Target: 2-amino-4-hydroxy-6-hydroxymethyldihydropteridine pyrophosphokinase from Saccharospirillaceae.

Target sequence: MSHAWIALGSNLGDSGALLDEALEQIAQLPDSQLLASSARYRTAPIGGPEQPDYLNAACLIDTHLEPTELLQALQQIEQSAGRERHERWGPRTLDLDIIAIDNLLSTDPILTLPHPRAHQRAFVLYPLADLSPRPLIAGHNVQHWLDLVADQAIKRLPD

Starting minibinder sequence: MSEEDIDEFLRLMERNPERTLQAFSNDREARNLAQRALAAIEAGDYDEAREYLRELVDYSETTRRLIEELLREQ

Folding the sequences together gives this model.
Amino acid sequence: MSHAWIALGSNLGDSGALLDEALEQIAQLPDSQLLASSARYRTAPIGGPEQPDYLNAACLIDTHLEPTELLQALQQIEQSAGRERHERWGPRTLDLDIIAIDNLLSTDPILTLPHPRAHQRAFVLYPLADLSPRPLIAGHNVQHWLDLVADQAIKRLPD
Amino acid sequence: MSEEDIDEFLRLMERNPERTLQAFSNDREARNLAQRALAAIEAGDYDEAREYLRELVDYSETTRRLIEELLREQ
């Protein structure tokens, strides 16, 4: 079994319900168990006042899935959430990203681990800080990176 | 990466949009740039599409390597 940390995001449709449904589907992945999930965090979208804010969260699972199998399973969850899109290449309703799997290092560009930009994103780091254990990212713990993104606007929502 | 490579990748996206979009599956922001490029291609706005692709190439070493690998598969 490996620990995997997954970031969740949604800014289209009923984002709260979409994140709840995604967590349920993640909990039902084969050979896997949902260990913890974070509070929800709101961030503003880049590019305009007419897009809804993002709702962001993170979760920790135990899994026997290989890294690429986990990626494919998460893609299937994302695709099922996007089946109601009106435009072929319109915005996605759900984003699921693997942040880390144990201390695995991968330079495969399809699935680089730890995620190569998570340490620069408050919307990833703040939810990760709600979880225990937490991943090592780019050689440092989550709190190290949180100190460096304090200027990014983010709001923790009530549980 | 040259402008010729950008144009080659644009043509690859036009031919096989689902496969090229799926390559950027593990990063929300990279996926967004790729989706915007595809929307521009479908609208016939090829100059706009090139701008999104330049942003995608410069987004990270990971996205640049993904584009290079996809081009090598041709």

Nothing here was measured experimentally; all structures and binding effects are computational predictions.

## Design 1

A39->W/T62->H appeared to impair predicted binding, and the starting sequence remained the baseline. Binder A39, in helix 3, had grazed target W89, while T62, in helix 5, had rested against target P109. The larger rings may have crowded these spots, but the variant could not be placed reliably enough to tell.

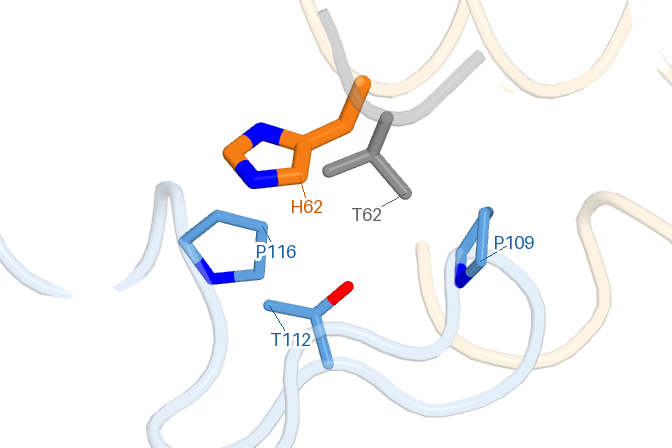
T62->H near target P109, T112 and P116, with the old side chain gray, the new one orange and target residues blue. Each close-up shows one of several predicted models, with close polar atoms joined by dashes; the discussion ignores those that don't recur across predictions.

## Design 2

E29->Q/E42->D lowered predicted affinity sharply and left the binding mode uncertain. In helix 3, E29 had only brushed target R121 and F123, whereas E42 had formed a salt bridge with target R88 and a hydrogen bond with W89. The shorter aspartate may have lacked that reach, although neither edit was tested alone.

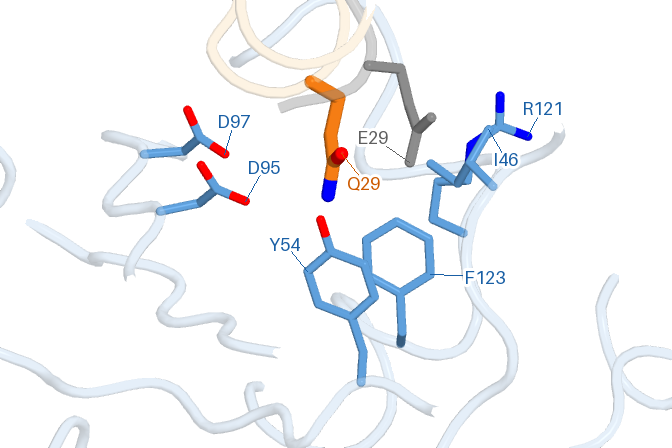
E29->Q with target Y54, R121 and F123.

## Design 3

S25->T/D27->N greatly weakened predicted affinity, and no dependable complex emerged. S25, in helix 2, had hydrogen-bonded to target Q75. D27, in the following loop, had hydrogen-bonded to target H115 and paired with R121. Asparagine kept the shape but removed the charge needed for that salt bridge, while threonine added a potentially awkward branch.

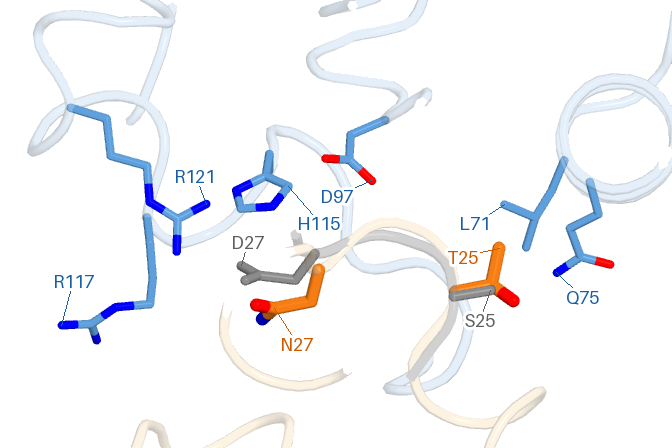
S25->T/D27->N laid onto the earlier pose, near target Q75, H115 and R121.

## Design 4

The E18->H/R31->K variant showed much poorer predicted binding, with no trustworthy placement. E18, in helix 2, had formed a salt bridge with target R88. R31, in helix 3, had engaged the target's acidic cluster of E78, D95 and D97. Lysine kept the charge but probably could not span these carboxylates as arginine's broad tip did; histidine also removed R88's acidic partner.

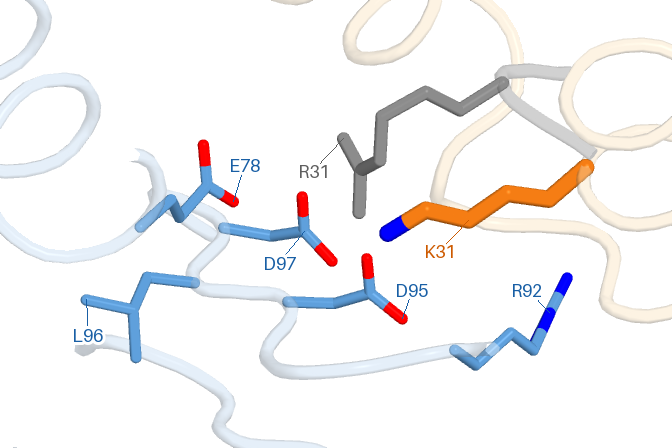
R31->K with target E78, R92, D95 and D97.

## Design 5

A39->L/Y59->Q appeared to improve modelled binding and became the baseline. L39 only skimmed target E87 and W89. In helix 4, Y59 had lain against target R117 and hydrogen-bonded to R121; Q59 both packed against and hydrogen-bonded to R117. Binder E29 settled against target R121, and T62 moved from target P109 to P116. The flexible amide may have suited this arginine-rich edge, though the credit belonged to the pair.

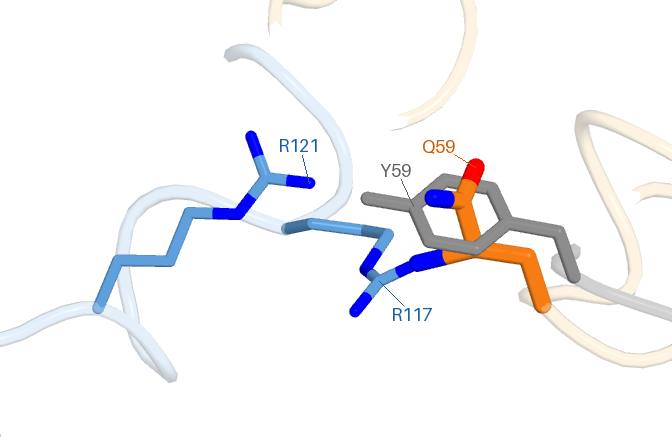
Y59->Q with target R117 and R121.

## Design 6

N32->D/L39->K lowered predicted affinity and was dropped. Position 32, in helix 3, had no lasting target contact either way. K39 gained a salt bridge with target E87, but binder D27 lost its hydrogen bond to target H115 and its salt bridge with R121, and binder R28 lost a backbone hydrogen bond to target D97. The peripheral gain apparently did not offset these central losses.

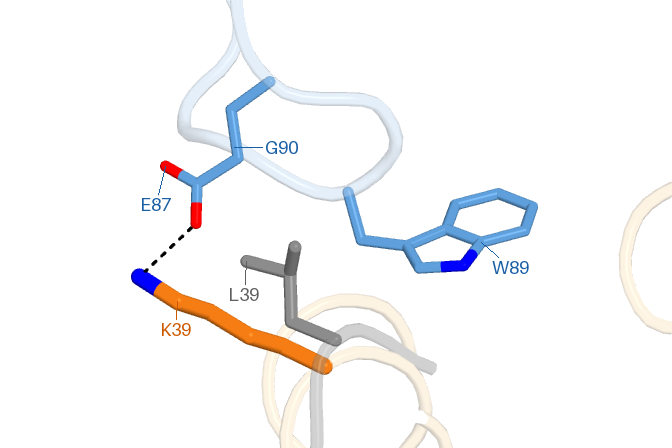
L39->K with target E87, W89 and G90.

## Design 7

Q35->G/L66->I weakened predicted affinity. Glycine in helix 3 gave up Q35's hydrogen bond to the target G90 backbone and its packing against R92, and binder R31 picked up backbone bonds to target W89 and G90. I66, in helix 5, touched target P109 as leucine had. Binder E18 lost its salt bridge to target R88, and N26 and D27 each lost an interaction, which may explain the decline.

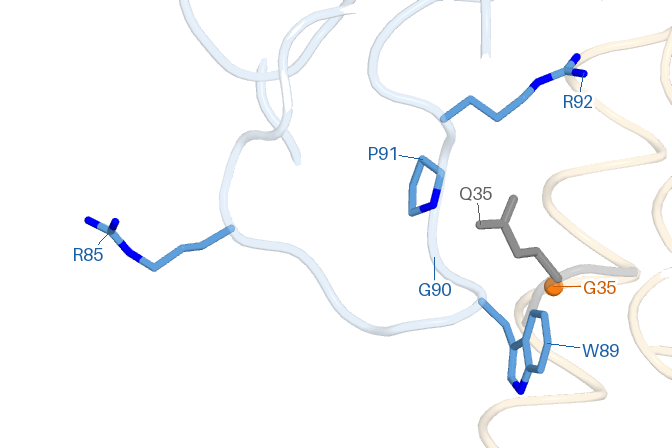
Q35->G with target W89, G90 and R92.

## Design 8

The E18->M/Q35->G variant showed greatly reduced predicted binding, and its position on the target was unresolved. Methionine could offer a greasy surface to target W89 but could not replace E18's salt bridge with R88. Glycine again removed the side chain that had bonded to target G90, so the lost charge was only a suspect.

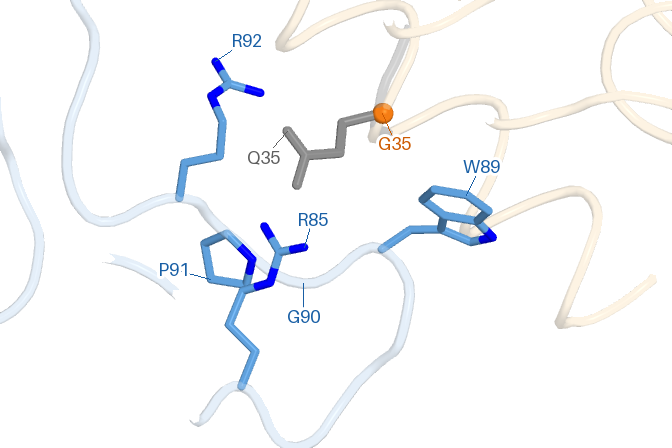
Q35->G laid onto the earlier pose, near target W89, G90 and R92.

## Design 9

E29->V/Q35->G appeared to strengthen predicted binding and became the baseline. V29 gave up glutamate's salt bridges with target R117 and R121 but still packed against R121, presumably along its hydrocarbon stem. With Q35 gone, binder R31 bonded to the target G90 backbone while releasing E78 and D95, and binder N32 reached target Y54 and P91. Since Q35->G had also featured in two poorer designs, valine was the likelier contributor, though it was never isolated.

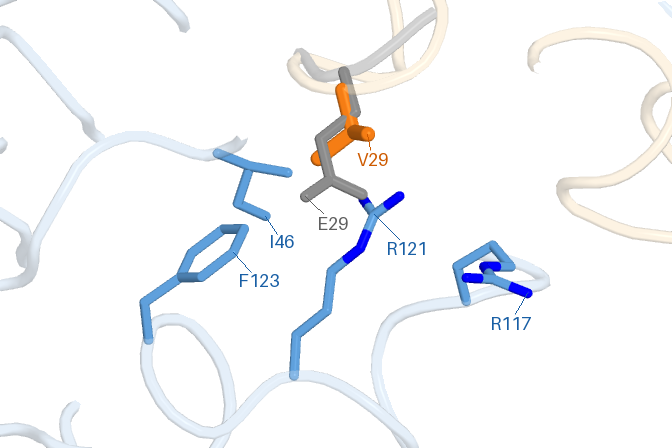
E29->V with target R117, R121 and F123.

## Design 10

A23->Q/R28->V cut predicted affinity severely and yielded no credible complex. A23, in helix 2, had merely grazed target I110. R28, at the start of helix 3, had packed against target Y54, D95 and F123 and hydrogen-bonded to N56. Valine was probably too short for that pocket and had no polar tip.

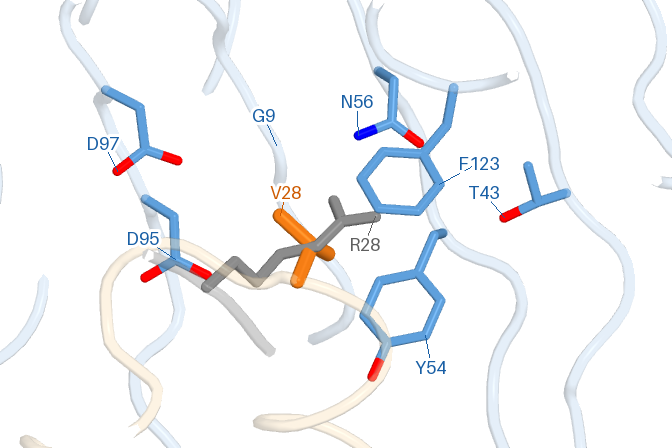
R28->V with target Y54, N56, D95 and F123.

## Design 11

D27->Q/Q59->E weakened predicted affinity considerably, leaving the pose in doubt. D27 had sat against target H115 and paired with R121; glutamine was longer and neutral. Q59 had by then bonded to target R117 through backbone, which glutamate could in principle have preserved, so suspicion fell mainly on position 27.

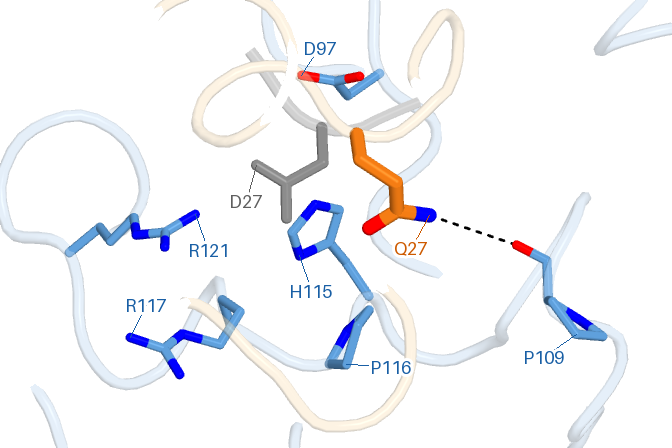
D27->Q with target H115, R117 and R121.

## Design 12

The D27->L/R28->W variant showed far weaker predicted binding and could not be docked with confidence. Leucine removed the charge facing target R121, while tryptophan put a rigid, bulky ring where arginine had threaded between target Y54, D95 and F123 to N56. Hydrophobic bulk seemed a poor substitute for this charged pair.

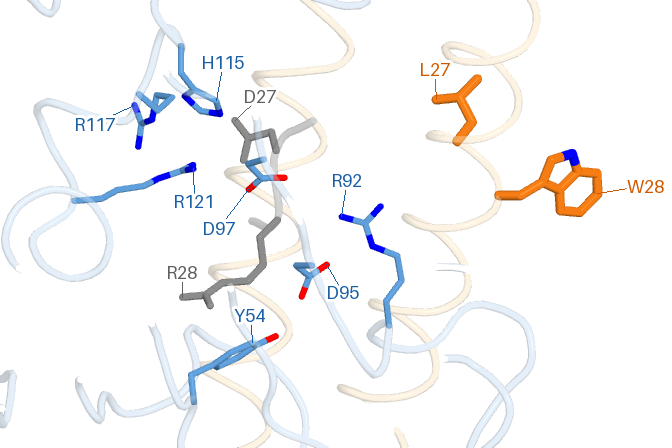
D27->L/R28->W laid onto the earlier pose, near target Y54, D95, H115 and R121.

## Design 13

L39->P/L66->G appeared to impair predicted binding. P39 kept touching target W89 but lost E87, and G66 no longer reached target P109. Binder R31 regained target E78 and D95 but released G90, and binder Q22 lost its hydrogen bond to target Q75. Besides shedding packing, proline and glycine may have destabilized their helices.

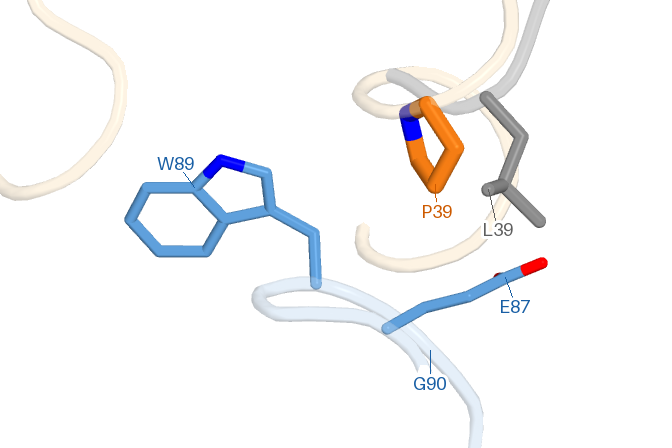
L39->P with target E87, W89 and G90.

## Design 14

L10->I/L66->F left predicted affinity about the same, and the baseline was retained. Position 10, in helix 1, stayed off the interface, and F66 rested on target P109 as leucine had. Target R117 exchanged its bond to binder Q59 for interactions with D27 and T63. The larger ring seemed tolerated without adding anything.

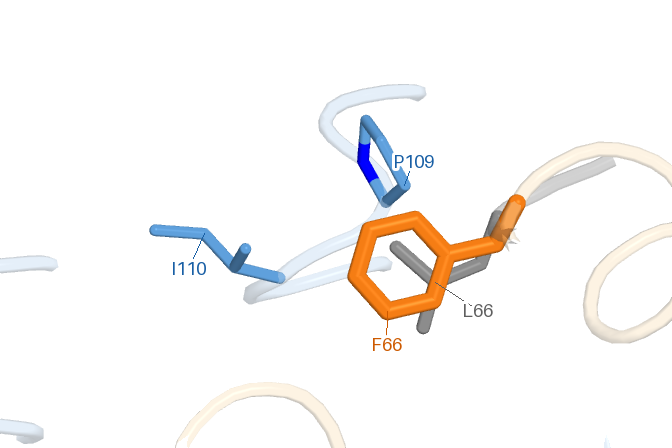
L66->F with target P109 and I110.

## Design 15

The A23->P/L39->S variant showed improved predicted binding and became the baseline. P23 packed against target P109, where alanine had only brushed I110. S39 surrendered leucine's packing on target E87 and W89 and just grazed G90. Binder Q22 moved from target Q75 to I110, D27 added a salt bridge with target R117, and R31 traded target G90 for E78. Closer nonpolar packing and the added charge pairs plausibly outweighed the losses.

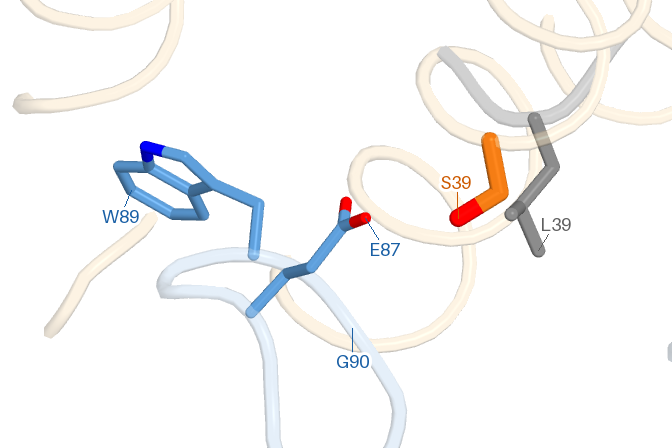
L39->S with target E87, W89 and G90.

## Design 16

Q22->N/R31->F appeared to impair predicted binding severely, and the binder shifted on the target. F31 lay against target P91 and R92 but could not replace arginine's salt bridges with E78, D95 and D97. N22 left target I110 for W89, which also drew in binder F9, M13 and P23, while E18 lost target R88. The new packing apparently could not compensate for the lost charge pairs.

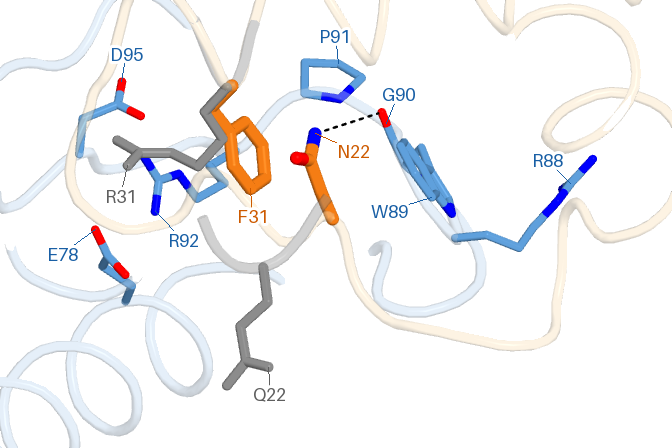
Q22->N/R31->F with target E78, W89, P91, R92 and D95.

## Design 17

R28->M/R36->M lowered predicted affinity steeply. M28 still entered the pocket, touching target A7, L8, G9, D95, D97 and F123, but lost Y54 and the hydrogen bond to N56. In helix 3, M36 lost arginine's hydrogen bond to target Q51 and swapped P49 for P91. Filling the pocket without a charged, hydrogen-bonding tip seemed insufficient, though position 36 may have shared the blame.

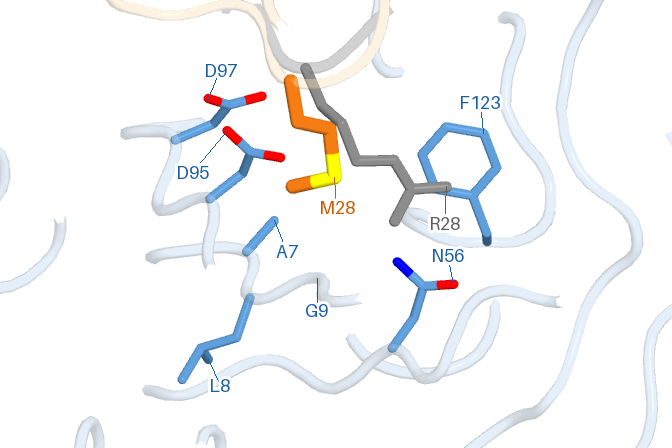
R28->M with target G9, N56, D95, D97 and F123.

## Design 18

E18->V/R28->N greatly weakened predicted affinity and gave no reliable binding mode. Valine could make neither E18's salt bridge with target R88 nor its hydrogen bond with W89. Asparagine was polar but uncharged, and probably too short to reach target N56 from position 28.

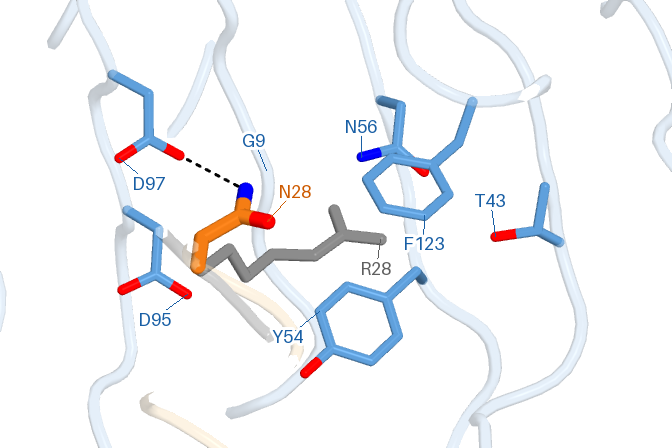
R28->N with target Y54, N56, D95 and F123.

## What the predictions favored

Design 15 was the best overall, with a confidently modelled interface and far better predicted binding than the start. It carried A23->P/E29->V/Q35->G/A39->S/Y59->Q.

Final sequence: MSEEDIDEFLRLMERNPERTLQPFSNDRVARNLAGRALSAIEAGDYDEAREYLRELVDQSETTRRLIEELLREQ

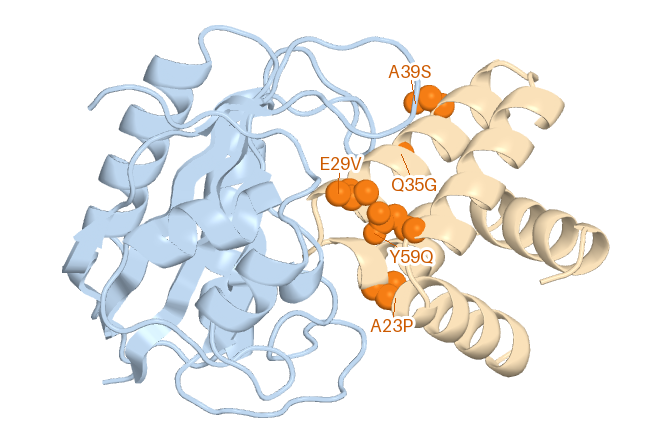
The final complex, with the target pale blue, the binder pale orange and side chains differing from the start as orange spheres.

The predictions favored a polar core spanning binder positions 26 to 31. N26, never edited, packed against target L71, I98 and L111 and hydrogen-bonded to the I98 backbone. Position 27 favored a short acid facing target H115, R117 and R121. Position 28 favored arginine, long enough to pass target Y54 and F123 and bond to N56, and position 31 favored arginine against target E78, D95 and D97. Glutamate at 18 paired with target R88 and W89. Every design that replaced residue 18, 27, 28 or 31 fared far worse, although each carried a second edit.

The gains came around that core, always in pairs of edits. They favored compact nonpolar side chains at 23, against target P109, and at 29, against target R121 and F123, with glutamine at 59 and small residues accepted at 35 and 39. Binder L21 and L38 supplied nonpolar packing for target W89.

The predictions argued against neutralizing or shortening the charged anchors, replacing them with hydrophobic bulk, combining proline and glycine at 39 and 66, or accepting a peripheral salt bridge at the expense of the core.